The target is an N-acetyltransferase domain-containing protein from Deinococcus, and the sequence used here may be just one domain of it.

Target sequence: MYVGFLASTQGGEVVAGAGLLVLEWGPSRGDPQPYRARVVNIWTHPDWRRQGLAREGVLACLDAARQRGVTRLSLGTTAAAQGLYASLGFRGSATEMTLVL

Starting nanobody: EVQLVESGGGLVQAGGSLRLSCAASGSIFSIARLGWYRQAPGKQRVVVASINAGNIMLYSNSVKGRFTISRDNAKNTVYLQMNSLKPEDTAVYYCWLKPTRDLRYWGQGTQVTVSS

Folding the sequences together gives this model.
């Protein structure tokens, strides 16, 4: 399930976006609720950066996740965005592995 | 303490329009982020729209193009103009005001019912 958010100016220009994927993960040890979520598609038009738009988009995603009873979220981050996500309570992990096929 | 008073809900036929208003007490309105959530019967409360102090408007994709959020700082009021209403828009609509990251005030909600 995808939940999307778009930010626009009064003139109607779309200048930022955010998305939440809600995944049926199944119950896990220590977390019986079956859903997890991933924050995706966080972007801000370059001319509109530094106005808190990415933060607002991520907060909307967190609200959407909480309202669905999701207790665990993830995202991928750039180095430039780590401070934003840390300020929202995200913590890095050394245990995630990836594979390109 | 901030009080939020919603108005403008009601019964409307599909394709119709409603305008919700939410008047806030206190002096913190102009610096706050404002928004609307809705809760359909038996469903989770979900984000509809928000507007920051700089008038950047964020919409859920489900309402973009149909709903318009606006704010009037002189009247301490946030609005939701709802056009092209569908039966799936039936919900209790809650105004909220967020002056800081950690604090959010809620209205008591106003019922919107869209009949087919």
């Amino acid at each position: 399930m995808y939940v999307g958010f778009l930010a626009s100016t009064q003139g109607g220009e779309v200048v930022a976006g955010a998305g939440l994927l809600v995944l049926e993960w199944g119950p896990s040890r220590g977390d019986p609720q079956p859903y997890r979520a991933r924050v995706v598609n966080i972007w801000t038009h370059p001319d509109w950066r530094r106005q808190g738009l990415a933060r607002e988009g991520v907060l909307a995603c967190l609200d959407a996740a909480r309202q669905r009873g999701v207790t665990r979220l993830s995202l991928g981050t750039t180095a430039a965005a780590q401070g934003l996500y840390a300020s929202l309570g995200f913590r890095g992990s050394a245990t995630e592995m990836t594979l390109v096929l | 303490e901030v009080q939020l008073v919603e108005s403008g809900g009601g019964l409307v036929q599909a394709g119709g329009s409603l305008r919700l208003s939410c008047a806030a007490s206190g002096s913190i309105f102009s610096i706050a982020r404002l928004g609307w959530y809705r809760q359909a019967p038996g469903k989770q409360r979900v984000v509809v729209a928000s507007i920051n102090a700089g008038n950047i408007m964020l919409y859920s994709n489900s309402v973009k193009g149909r709903f318009t959020i606006s704010r009037d700082n002189a009247k301490n009021t946030v609005y939701l103009q709802m056009n092209s209403l569908k039966p799936e828009d039936t919900a209790v609509y809650y105004c909220w005001l967020k002056p800081t990251r950690d604090l959010r005030y809620w209205g008591q909600g106003t019922q919107v019912t869209v009949s087919s």

The site combines a strand running from Gly4 to Ser8, the loop after it, and a helix spanning Leu53 to Arg68 that exposes the acidic Glu56 and Asp63. Both chains are numbered sequentially, with no antibody numbering scheme. All structures and outcomes here are computed, not measured. Each variant is compared with the parent, the best design up to that point.

## Variant 1: I56W

The nanobody's Ile56, in CDR2, packs against the target's Thr9, Trp48 and Leu53. With tryptophan there, predicted affinity is much lower, and no reliable pose emerges. The indole is probably too bulky for the space.

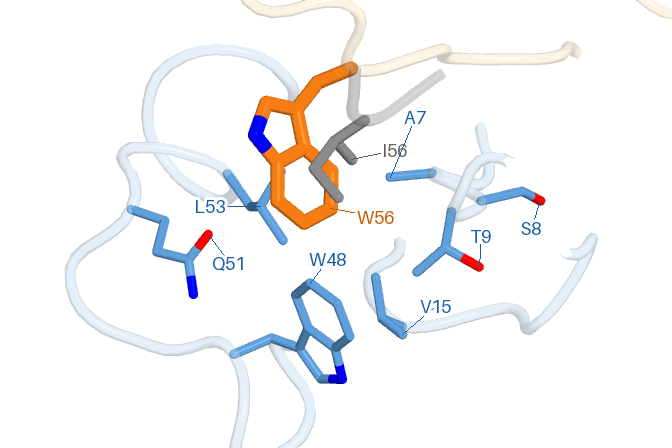
I56W near the target's Thr9, Trp48 and Leu53, with the old side chain gray, the new one orange and target residues blue. Each close-up shows one of several predicted models, with close polar atoms joined by dashes; a bond that most other predictions lack is treated as absent in the text.

## Variant 2: I56S

Serine replaces the same isoleucine, beside the same three target residues. This variant comes out far behind in the prediction, without a dependable pose. A small polar side chain likely leaves the greasy surface uncovered.

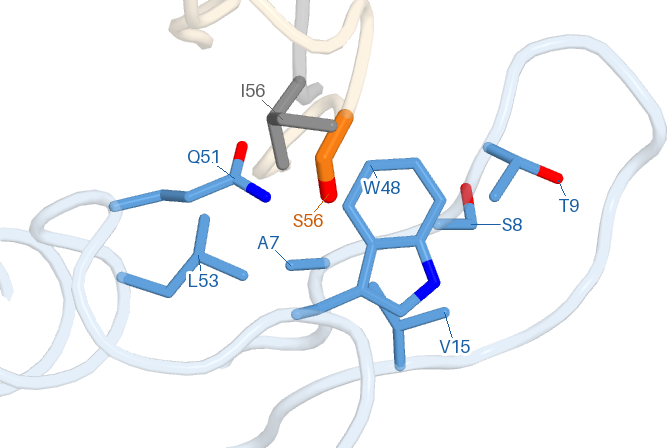
I56S with the target's Thr9, Trp48 and Leu53.

## Variant 3: N52H and Y59M

In CDR2, Asn52 rests against the target's Glu56, while Tyr59 forms a backbone hydrogen bond with the target's Leu6. Predicted affinity decreases when both are swapped. The model cannot place the nanobody with confidence, and neither swap can be blamed individually.

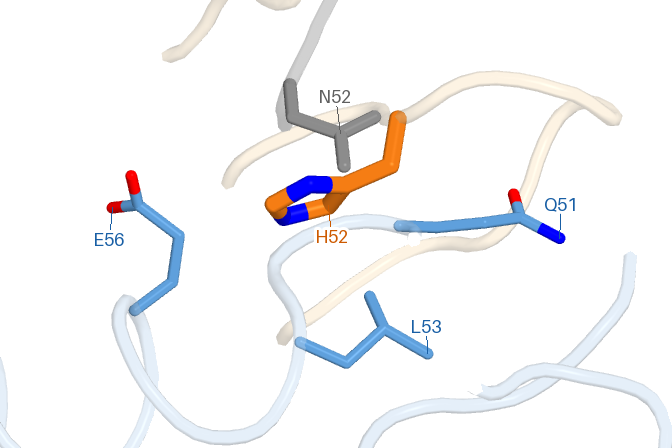
N52H with the target's Gln51, Leu53 and Glu56.

## Variant 4: R33P

Arg33, in CDR1, lies against the target's Glu56. Proline leaves predicted affinity about the same. It makes no lasting contact, which suggests that the arginine contributes little in this parent.

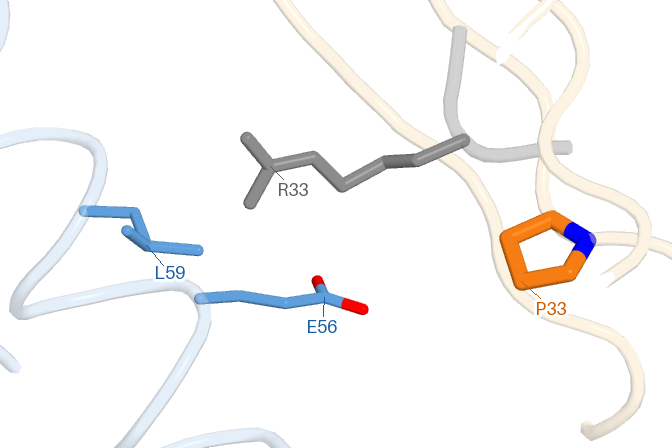
R33P with the target's Glu56 and Leu59.

## Variant 5: R33G

Glycine removes the side chain that meets the target's Glu56 altogether. The variant comes out about level in the prediction. Gly33 has no steady contact, but the nanobody's Lys98 gains a salt bridge to Glu56 and may compensate.

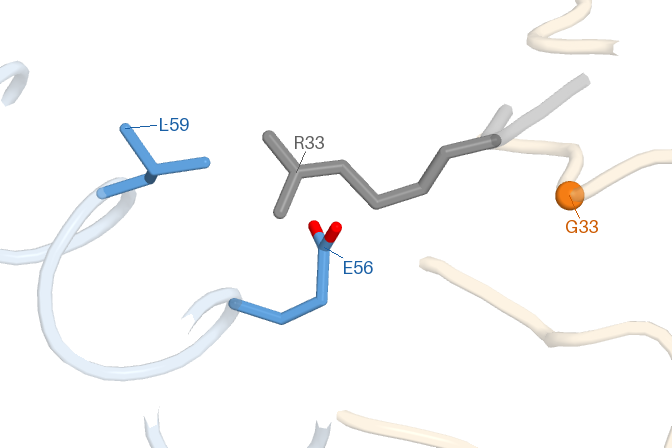
R33G with the target's Glu56 and Leu59.

## Variant 6: L58R

Leu58, in CDR2, packs on Phe5 and Ala7 of the target strand. Arginine is predicted to destabilize the complex severely, and the pose becomes uncertain. A long, charged side chain is probably hard to bury against these nonpolar residues.

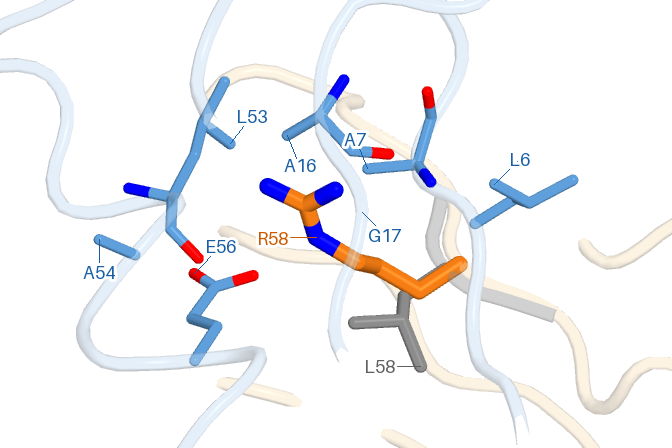
L58R laid onto the parent's pose, near the target's Ala7, Leu53 and Glu56.

## Variant 7: Y59T

The nanobody's Tyr59, backbone-bonded to the target's Leu6, is now swapped alone. Predicted affinity increases, and this variant becomes the parent. Thr59 keeps the hydrogen bond, while neighboring Met57 shifts its packing from the target's Gln10 to Ser8. Threonine favors extended backbones and may steady the strand pairing, though the contacts alone do not explain the gain.

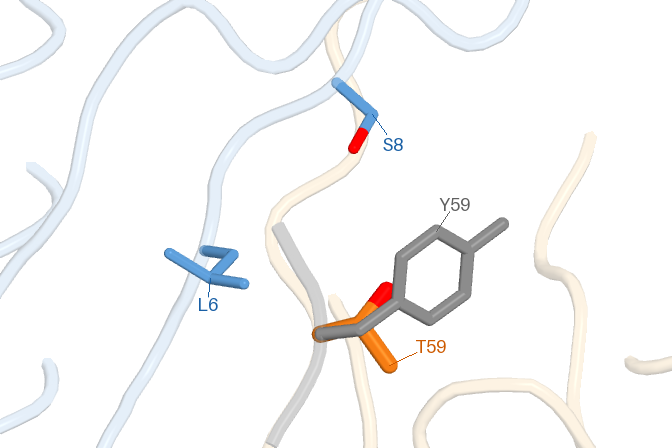
Y59T with the target's Leu6 and Ser8.

## Variant 8: I56E

Glutamate replaces the nanobody's Ile56 against the target's Thr9, Trp48 and Leu53. Predicted affinity is far lower, with no trustworthy pose. Burying a carboxylate is costly, and the target's own Glu56 nearby may repel it.

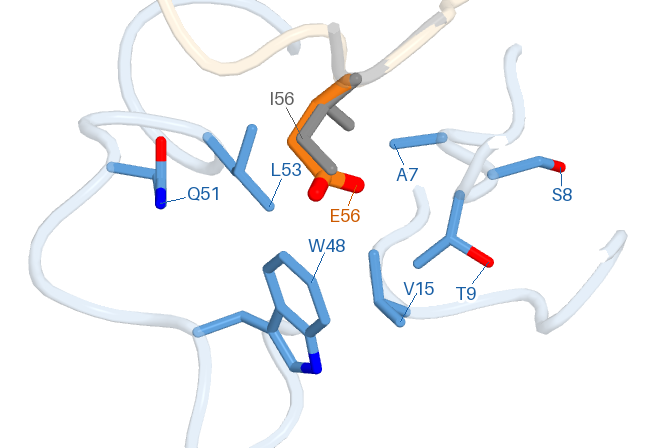
I56E laid onto the parent's pose, near the target's Thr9, Trp48 and Leu53.

## Variant 9: N52Y

In this parent, the nanobody's Asn52 only grazes the target's Leu53 and Glu56. Tyrosine comes out far behind in the prediction, and the docking is unresolved. There may be no room for a ring here, which would also fit the earlier variant containing histidine.

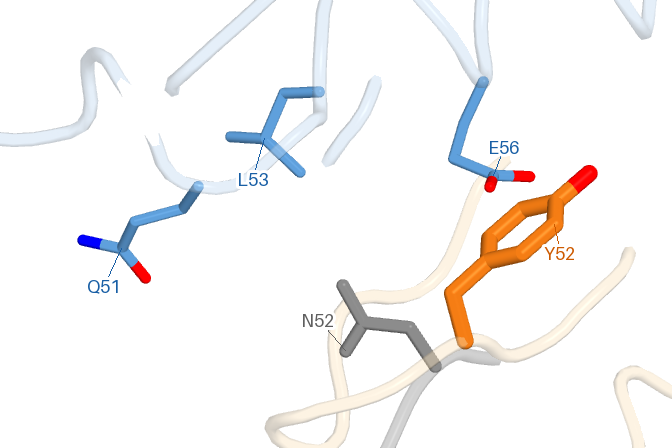
N52Y with the target's Gln51, Leu53 and Glu56.

## Variant 10: N55G and L58V

In CDR2, Asn55 contacts the target's Gln10, and Leu58 covers the target's Phe5 and Ala7. Together the swaps are predicted to stabilize the complex, and both are carried forward.

Gly55 merely brushes the target's Ser8 to Gln10. Val58 retains Phe5 and Ala7 and adds Glu56 and Ala60 on the target helix. The nanobody's Ile56 trades the target's Thr9 for Gly52, and Arg33 gains a salt bridge to the target's Asp63. Smaller residues may let CDR2 settle closer to the helix, but the credit cannot be divided between them.

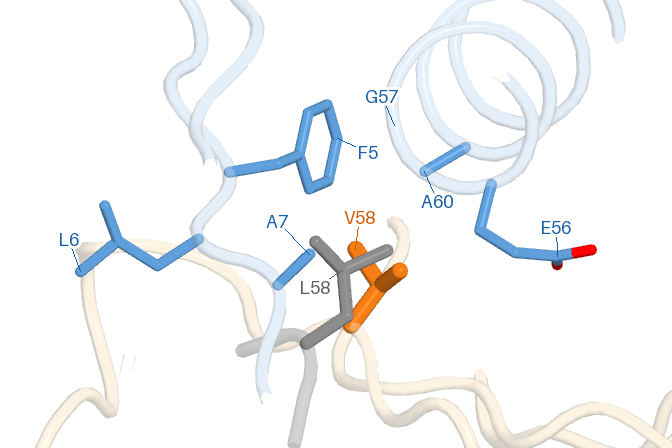
L58V with the target's Phe5, Ala7, Glu56 and Ala60.

## Variant 11: I56N and R101W

The nanobody's Ile56 now packs on the target's Gly52, Leu53 and Glu56. Arg101, in CDR3, hydrogen-bonds to the backbone of the target's Ser87 and Leu88. With both swapped, predicted affinity decreases sharply and no convincing pose remains. Given the other polar swaps at position 56, asparagine could be enough to explain this, so the effect of Trp101 is unknown.

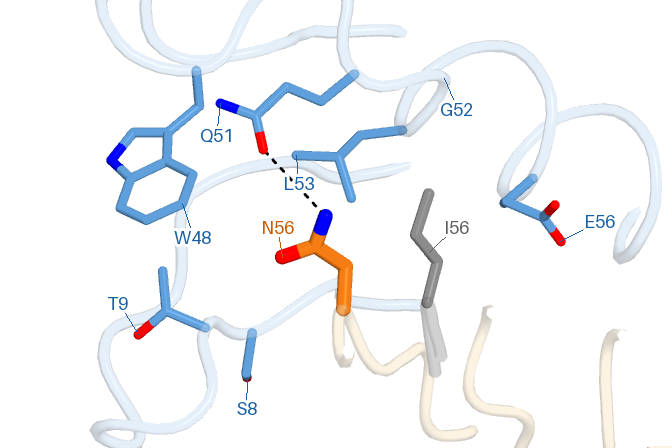
I56N with the target's Gly52, Leu53 and Glu56.

## Variant 12: R33H

The nanobody's Arg33 now forms salt bridges with the target's Glu56 and Asp63 and packs on its Leu59. With histidine, predicted affinity is lower. His33 makes only a hydrogen bond to Glu56, although the nanobody's Tyr37 picks up Asp63. A shorter, mostly neutral side chain probably cannot serve both acids. Proline and glycine were tolerated in a parent where arginine had neither bridge, so its value seems to depend on context.

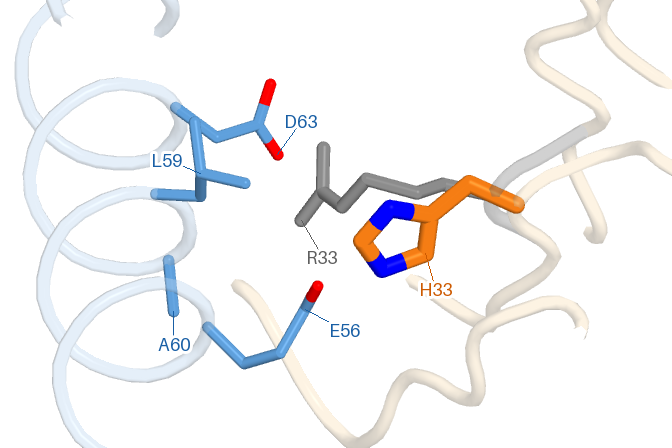
R33H with the target's Glu56, Leu59 and Asp63.

## Variant 13: K98E

Lys98, in CDR3, forms a salt bridge with the target's Asp63 but also sits near the target's positively charged Arg66. The charge reversal comes out ahead in the prediction and becomes the parent.

Glu98 has no persistent target contact. In the framework, Tyr37 gains a hydrogen bond and packing with Asp63, and Gln44 packs on the target's Arg68, while Arg33 loses its bridge to Asp63. Relief of repulsion from Arg66, together with these framework contacts, may outweigh the lost salt bridges.

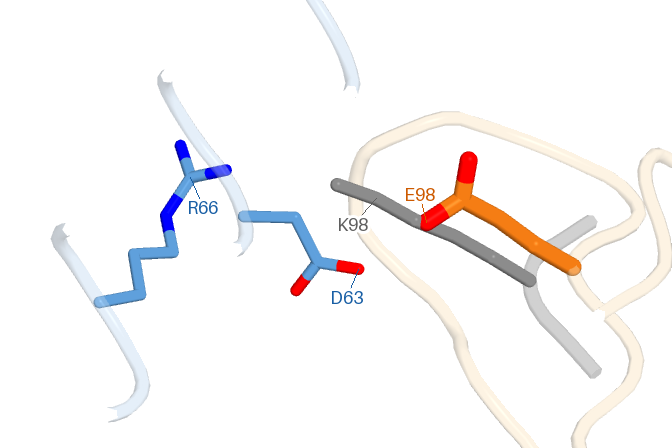
K98E with the target's Asp63 and Arg66.

## Variant 14: V58Y

The nanobody's Val58 sits against the target's Phe5, Ala7 and Glu56. Tyrosine is predicted to destabilize the complex greatly, leaving no well-defined pose. The gap between strand and helix accepts leucine or valine but appears too tight for tyrosine or arginine.

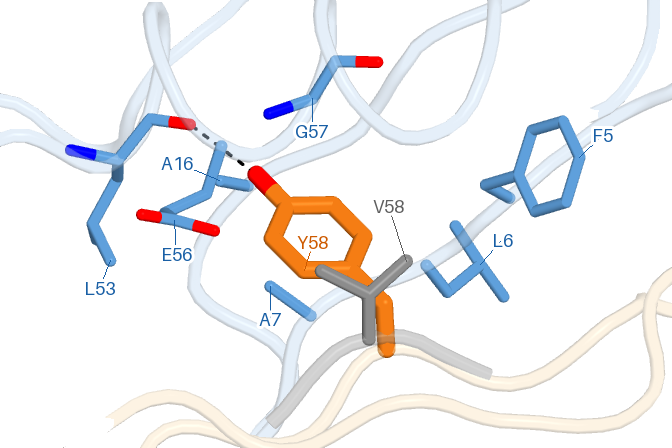
V58Y with the target's Phe5, Ala7 and Glu56.

## Variant 15: T59W and R101F

The nanobody's Thr59 pairs with the backbone of the target's Leu6. Arg101 packs on the target's Leu59 and Leu88 and hydrogen-bonds to the Leu88 backbone, despite the nearby positive charges of Arg55 and Arg66. This double swap comes out behind in the prediction.

Trp59 keeps the backbone bond and adds packing on the target's Leu6 and Ser8, but Val58 loses the target's Ala7. Phe101 has only a faint contact with Arg66. Either the loss of arginine's contacts or a disturbed strand could be responsible.

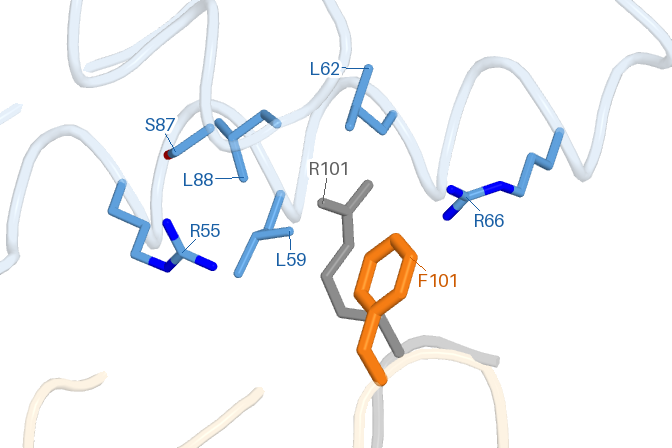
R101F with the target's Arg55, Leu59, Arg66 and Leu88.

## Variant 16: R104H

Arg104, in CDR3, forms a salt bridge with the target's Asp63. Predicted affinity is essentially unchanged with histidine, so the parent stays. His104 makes no consistent contact, and the nanobody's Tyr37 also lets go of Asp63. Arg33 regains its bridge to that acid, which may offset the losses.

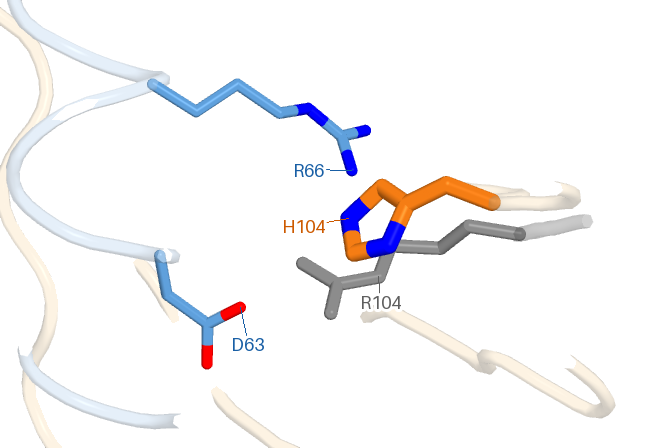
R104H with the target's Asp63 and Arg66.

## The resulting design

The best design is variant 13, carrying N55G, L58V, Y59T and K98E. Its predicted affinity is much higher than that of the starting nanobody, and its interface is modelled with confidence.

Final sequence: EVQLVESGGGLVQAGGSLRLSCAASGSIFSIARLGWYRQAPGKQRVVVASINAGGIMVTSNSVKGRFTISRDNAKNTVYLQMNSLKPEDTAVYYCWLEPTRDLRYWGQGTQVTVSS

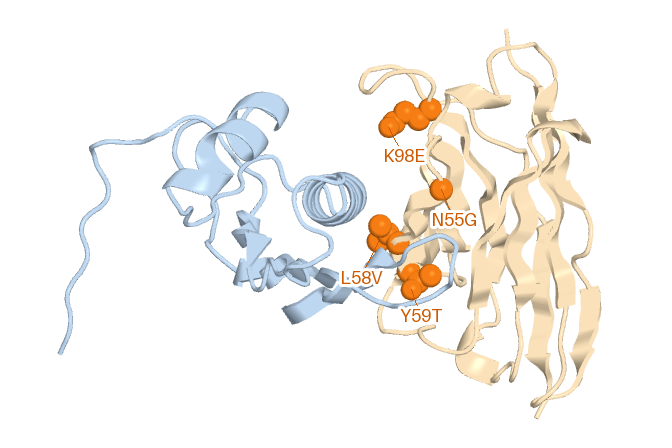
The whole final complex, with the target pale blue, the nanobody pale orange and side chains that differ from the start as orange spheres.

## What this target wants from a binder

The predictions favor a binder that pairs with the target strand. The backbones of nanobody Met57, Thr59 and Asn61 hydrogen-bond to the target's Ser8, Leu6 and Gly4, with threonine preferred over tyrosine at position 59.

Beside this pairing, the binder's positions 56 and 58 call for compact aliphatic side chains. Isoleucine outperforms every alternative tried at 56, and valine works at 58, in company with glycine at 55. Charged or aromatic residues fare badly at both 56 and 58, as do small polar ones at 56. Position 52 favors asparagine, which hydrogen-bonds to the target's Glu56, over a bulky tyrosine.

Along the target helix, the predictions favor polar partners: the nanobody's Arg33 for Glu56, Tyr37 for Asp63 and Gln67, and Gln44 for Arg68. Arg101 reaches the target's Leu88, though it was never swapped alone, while the salt bridge from Arg104 appears replaceable. At position 98, near the target's Arg66, glutamate is preferred over lysine, even at the price of a salt bridge.